# Editing a minibinder against a cyanobacterial antibiotic biosynthesis monooxygenase

The binder covers a surface where helices of the target lie beside a loop and the strand that follows it. Nonpolar side chains mingle there with charged ones and with exposed backbone. The target is an antibiotic biosynthesis monooxygenase from Cyanobacteriota, and the binder is a helical protein of 89 residues.

Target sequence: MNDSLLTIVARIKAKPGMEDRMRQDLLGLLATTRAESGCITFDLLKDINEPTVFVLYENWKDRAALDAHFEQPYVKQVLQAYEETLAEPIEVLSLRKIEPS

Starting binder sequence: MDYERVERIFEEVMREADPGAARRLRRWLRAVFREARRLRSSEEEVYILVRITLLKFPEILERFQEKYGVSFNELVEFFVHEFKNHPGR

This is the structural model for those sequences.
Amino acid sequence: MNDSLLTIVARIKAKPGMEDRMRQDLLGLLATTRAESGCITFDLLKDINEPTVFVLYENWKDRAALDAHFEQPYVKQVLQAYEETLAEPIEVLSLRKIEPS
Amino acid sequence: MDYERVERIFEEVMREADPGAARRLRRWLRAVFREARRLRSSEEEVYILVRITLLKFPEILERFQEKYGVSFNELVEFFVHEFKNHPGR
Repeated sequence: MNDSLLTIVARIKAKPGMEDRMRQDLLGLLATTRAESGCITFDLLKDINEPTVFVLYENWKDRAALDAHFEQPYVKQVLQAYEETLAEPIEVLSLRKIEPS
Repeated sequence: MDYERVERIFEEVMREADPGAARRLRRWLRAVFREARRLRSSEEEVYILVRITLLKFPEILERFQEKYGVSFNELVEFFVHEFKNHPGR
């Protein structure tokens, strides 16, 4: 049972015209993020109906693992690019997975 | 933490920063707080959003650490405290 895992759902909306740039930036995170020892899940999803909307579905060992992720140079580069690519503040949900007993 | 000290340091760093970067950081923080209030975001969610927002401005963050000795985590805690204690912004 992994009831200590931190689940994050992040909804990320690109500015119109920046969809391909945002997609490439987020795709670029997958391999390196998944290699971090504290990363359990890191999946990139695209909204079926809204071409500007992406979702990251993440599971982290704990909050310290998520904090360490934000310190990575490849993450900082994507976050800095949001000045040009991000339309509005990211919507974040912090969640715990519910499991059958 | 001495929140008044961190607030004074934040204002000094913002005055020293590139004016365009300072204006953008303030605009993003206000937008984050507004959206977080609209969505009734938890303290944990605000922590994450503040981290993301501050990391967009690495030169500003470096000034906090190098000149004033304010860590990234202290600055994040300061803004979460501001969010909690200024609900009508």

Every structure here is predicted, and every binding outcome is inferred from those models rather than measured. Each candidate is made from the best design so far and compared with it. Edits always refer to binder residues.

## Glu45Asn

With Glu45Asn, in helix 3, the candidate is expected to be a weaker binder. The glutamate lies along target strand residues Val92, Leu93 and Ser94 and hydrogen-bonds to the Ser94 backbone. Asparagine forms hydrogen bonds to Val92 and Ser94 but packs only against Val92, suggesting that its bonds do not make up for its shorter reach. Glu45 stays.

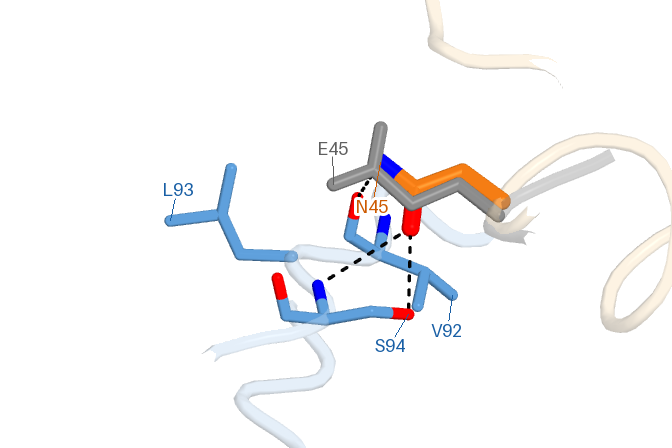
Glu45Asn is shown beside target Val92, Leu93 and Ser94, with the old side chain gray, the new one orange and target residues blue. Each close-up shows one of several predicted models, with close polar atoms joined by dashes; a bond that most other predictions lack is treated as absent in the text.

## Pro58Thr

Pro58Thr, in helix 4, is expected to give a weaker binder. Proline rests against target Gln80, whereas threonine hydrogen-bonds to it. The ring's fit or its backbone rigidity may be worth more than that bond, and proline is retained.

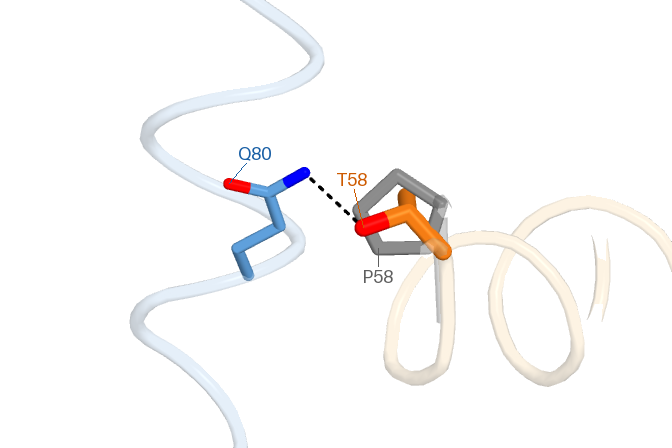
Pro58Thr is shown with target Gln80.

## Leu49Ser

The helix 3 edit Leu49Ser leaves predicted binding about the same. Leucine sits against target Ile90 and Val92, which the small serine only grazes. Meanwhile, binder Arg51 gains contact with target Asp67, possibly offsetting the loss. The edit is not carried forward.

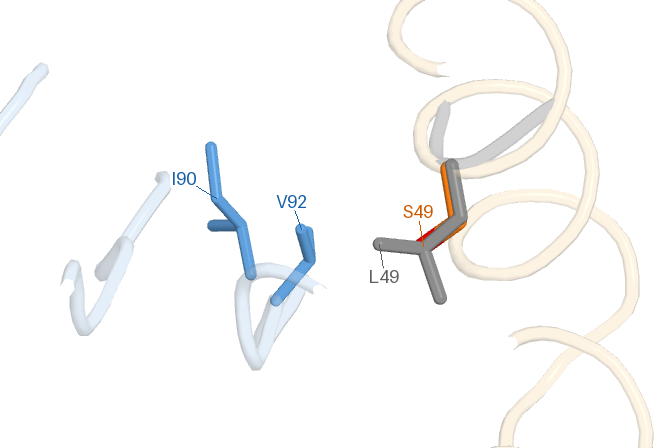
Leu49Ser appears beside target Ile90 and Val92.

## Glu35Gln

A candidate carrying Glu35Gln, in helix 2, is expected to be a far stronger binder. The glutamate holds a negative charge close to that of target Glu91. Glutamine, similar in size but neutral, settles against target Pro89 and hydrogen-bonds to the backbone of target Ile90. Relief of repulsion and the new bond probably both contribute. This becomes the best design so far.

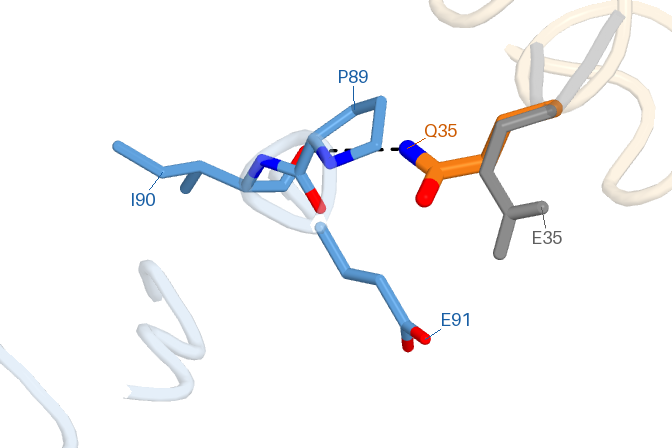
Glu35Gln is drawn with target Pro89, Ile90 and Glu91.

## Glu45His

Glu45His, in helix 3, is expected to make a much weaker binder. The prediction gives no reliable placement for this candidate, so histidine's contacts cannot be compared with glutamate's hold on the target strand. Glu45 remains.

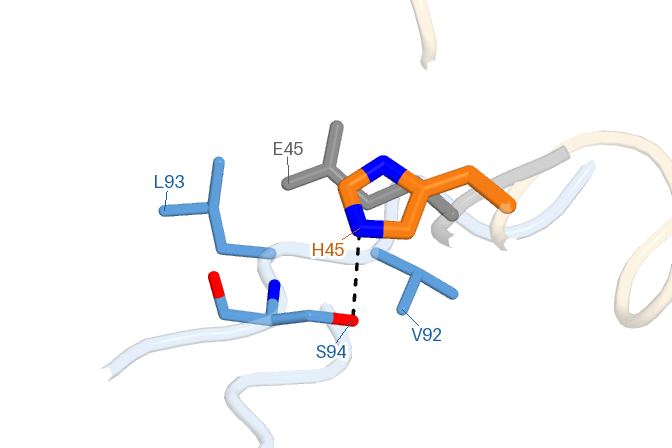
Glu45His is shown with target Val92, Leu93 and Ser94.

## Tyr47Phe

After Tyr47Phe, in helix 3, the design is expected to bind about as well as before. Either ring leans on target Arg63, so the tyrosine hydroxyl appears dispensable. Binder Glu44 loses its packing against target Ser94 at no evident cost. The edit is set aside.

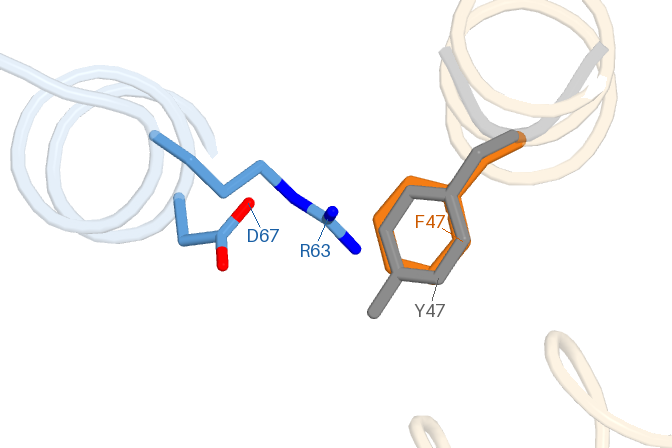
Tyr47Phe appears with target Arg63 and Asp67.

## Ile52Lys

A far weaker binder is expected from Ile52Lys, in helix 3. Isoleucine nestles among target Phe70, Leu79, Tyr82 and Ile90, while lysine reaches only the first two. Binder Glu44 also loses its packing on target Ser94. The likely problem is placing a charge, which prefers water, in a hydrophobic patch while filling that patch less well. Ile52 is kept.

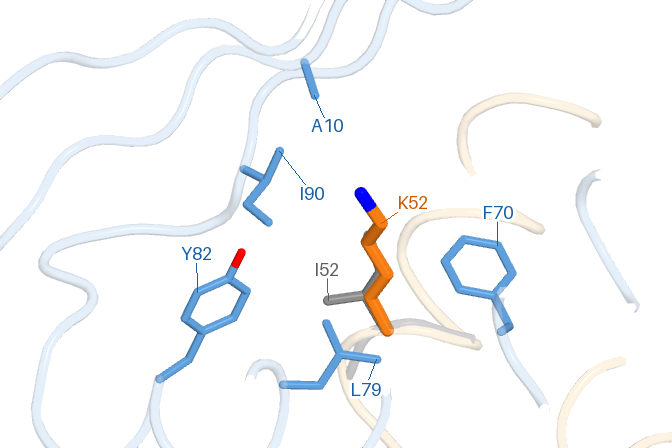
Ile52Lys is shown among target residues including Phe70, Leu79, Tyr82 and Ile90.

## Glu44Asp

Shortening a helix 3 side chain through Glu44Asp makes little difference to expected binding. Both acids form a salt bridge with target Arg63, and aspartate trades packing against target Ser94 for a hydrogen bond to it. Either length seems to serve, and Glu44 stays.

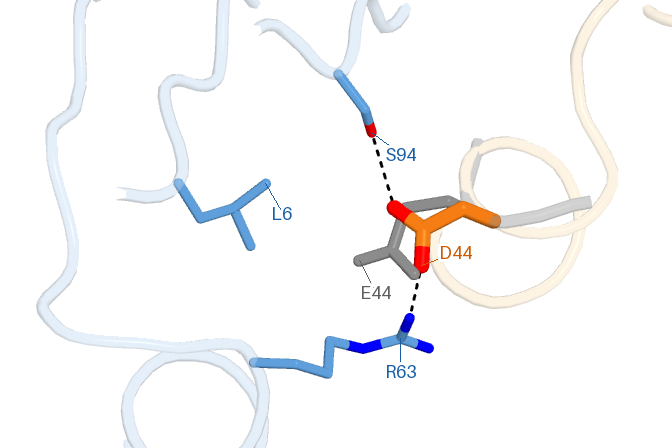
Glu44Asp is drawn with target Leu6, Arg63 and Ser94.

## Gln35Leu

The candidate with Gln35Leu, in helix 2, is expected to be a much weaker binder. Leucine touches target Pro89 and Glu91, but its side chain cannot make glutamine's hydrogen bond to the target Ile90 backbone. Since both residues are neutral, this suggests that the amide does more than avoid repulsion. Gln35 is retained.

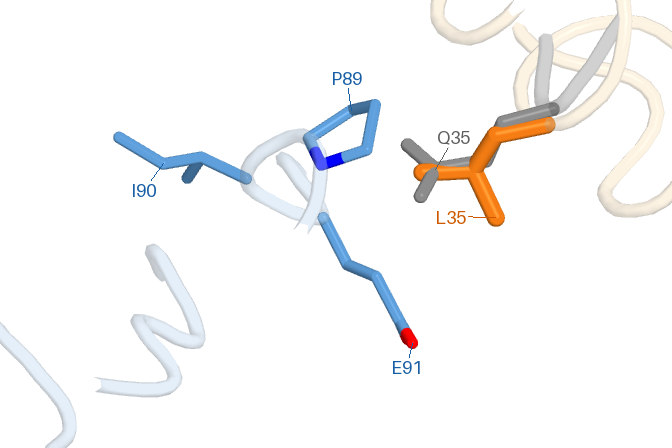
Gln35Leu appears beside target Pro89, Ile90 and Glu91.

## Tyr47Ala and Phe72Ile

Together, Tyr47Ala in helix 3 and Phe72Ile in helix 5 are expected to yield a stronger binder. Alanine gives up most of tyrosine's contact with target Arg63. Isoleucine just brushes target Glu71, where phenylalanine has no consistent target contact, and binder Ile52 loses contact with target Leu79. These changes do not explain the gain, and neither edit can be credited alone. Both enter the best design so far.

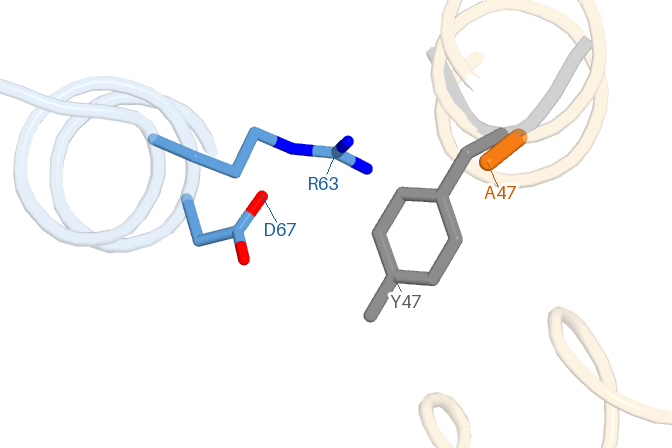
Tyr47Ala is shown with target Arg63 and Asp67.

## Lys56Met

With Lys56Met, in helix 3, the design is expected to be a stronger binder. Lysine lies against target Tyr82 and forms a salt bridge with target Glu83. Methionine packs against both, and binder Arg24 also gains packing on Glu83. Salt bridges must compete with water, so a flexible nonpolar side chain may offer more here. The edit is carried forward.

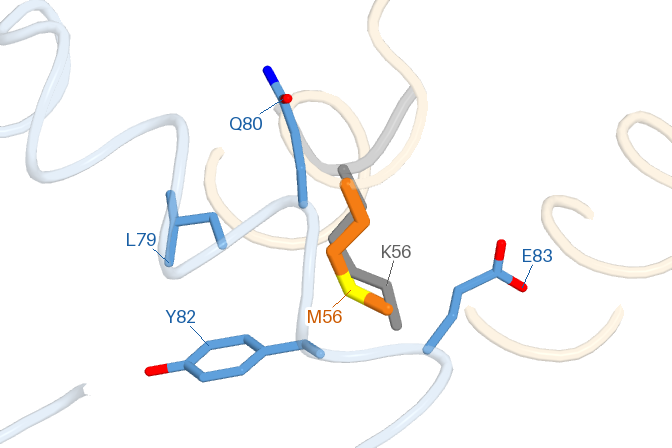
Lys56Met is drawn with target Leu79, Gln80, Tyr82 and Glu83.

## Glu45Phe

Glu45Phe, in helix 3, is expected to produce a far weaker binder. The ring still covers target Val92, Leu93 and Ser94, but the hydrogen bond to the Ser94 backbone disappears. Binder Ile48 loses contact with Val92, although binder Gln35 gains a bond to the target Pro89 backbone. Taken with asparagine and histidine, this suggests that the site favors glutamate's combination of reach, slim shape and a charged hydrogen-bond acceptor. Glu45 stays.

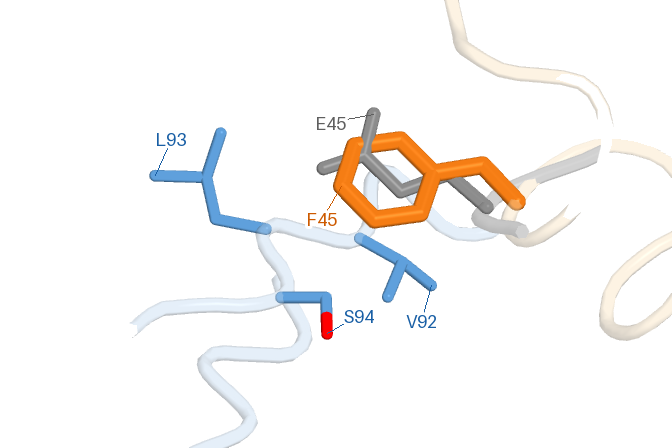
Glu45Phe appears beside target Val92, Leu93 and Ser94.

## Leu39Lys

Predicted binding is essentially unchanged by Leu39Lys, in helix 2. Leucine's packing against target Glu91 gives way to a salt bridge with it, apparently an even trade. The best design so far keeps leucine.

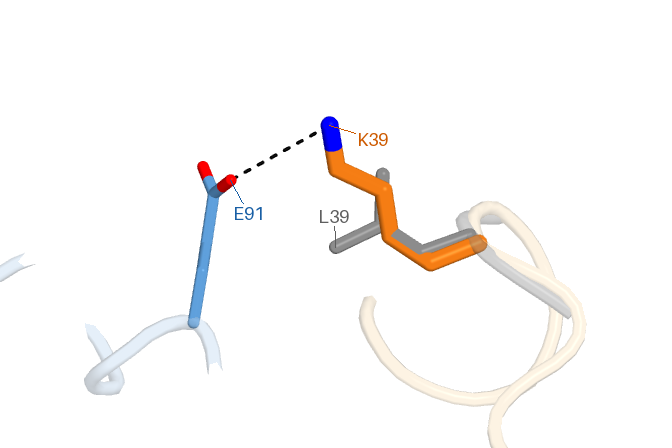
Leu39Lys is shown with target Glu91.

## Val32Ile

Val32Ile, also in helix 2, is expected to give a binder of similar strength. Both branched side chains rest on target Pro89, and the extra carbon finds no new partner. Valine remains.

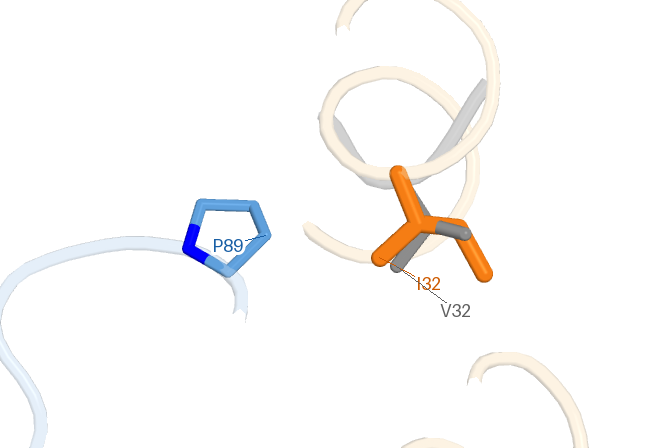
Val32Ile is drawn beside target Pro89.

## Leu39Arg and Ile72Val

Combining Leu39Arg in helix 2 with Ile72Val in helix 5 leaves expected binding about level. Arginine keeps the packing against target Glu91 and adds a salt bridge, while valine loses the faint contact with target Glu71. Binder Gln35 exchanges packing on target Pro89 for a hydrogen bond to its backbone. The edits may each be neutral or may cancel, and neither is adopted.

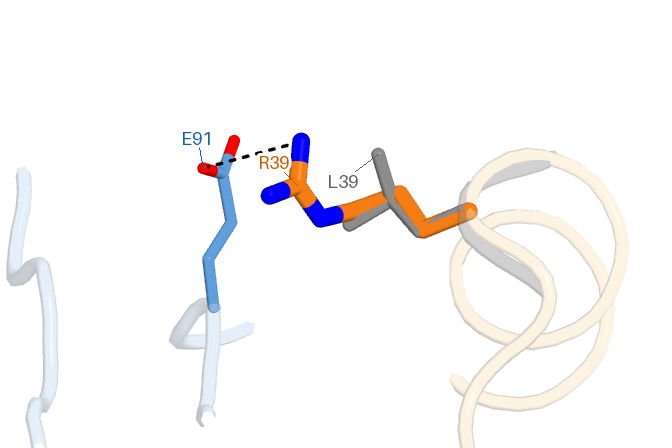
Leu39Arg appears with target Glu91.

## Phe57Asn

The loop edit Phe57Asn is expected to make the binder neither stronger nor weaker. Phenylalanine leans on target Glu83, whereas asparagine has no lasting target contact. Elsewhere, binder Glu44 gains a hydrogen bond to target Ser94. The ring's contribution may be small or offset, and Phe57 stays.

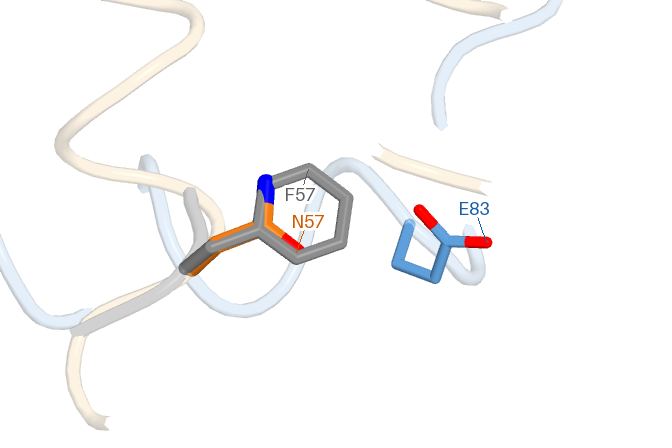
Phe57Asn is shown with target Glu83.

## Arg51Phe

A weaker binder is expected from Arg51Phe, in helix 3. Arginine, though near the like charge of target Arg63, forms a salt bridge with target Asp67 and lies against target Phe70. Phenylalanine keeps only the Phe70 contact.

Other contacts shift too. Binder Ile48 loses target Leu66 and Phe70, and binder Leu55 loses target Lys76. Binder Ile72 packs against target Glu71, while binder Val76 and Glu77 engage target Arg63. The lost salt bridge and helix 3 packing plausibly outweigh these additions, and Arg51 is kept.

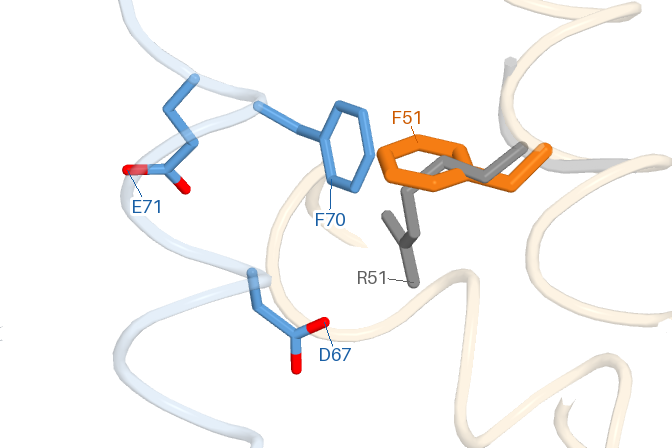
Arg51Phe is drawn with target Asp67, Phe70 and Glu71.

## The design with Glu35Gln, Tyr47Ala, Lys56Met and Phe72Ile

The best design overall carries these four edits and is expected to be a far stronger binder than the starting design. Its interface is predicted with confidence.

Final binder sequence: MDYERVERIFEEVMREADPGAARRLRRWLRAVFRQARRLRSSEEEVAILVRITLLMFPEILERFQEKYGVSINELVEFFVHEFKNHPGR

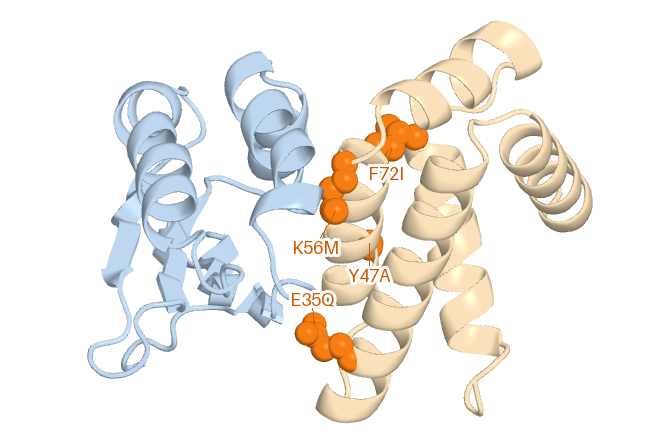
The final complex shows the target in pale blue and the binder in pale orange, with side chains that differ from the start as orange spheres.

## What this target wants from a binder

Binder helices 2 and 3 carry most of the interface. Along the target's loop and strand, the predictions favor side chains that both pack and hydrogen-bond to backbone: Gln35 facing target Ile90, and Glu45 facing target Ser94. Against the target's helices, they favor nonpolar Ile52 and Met56 near target Tyr82, Arg51 paired with target Asp67, and Pro58 on target Gln80. Binder Arg24, Trp28, Ile48 and Leu55 also make contacts, though no candidate tests them.

The predictions disfavor glutamate or leucine at binder position 35, asparagine or an aromatic ring at 45, phenylalanine at 51, lysine at 52 and threonine at 58. They tolerate the substitutions tried at 32, 39, 44, 49 and 57, and adding a salt bridge to target Glu91 brings no evident gain. The smaller Ala47 and Ile72 are favored as a pair, for reasons the contacts leave open.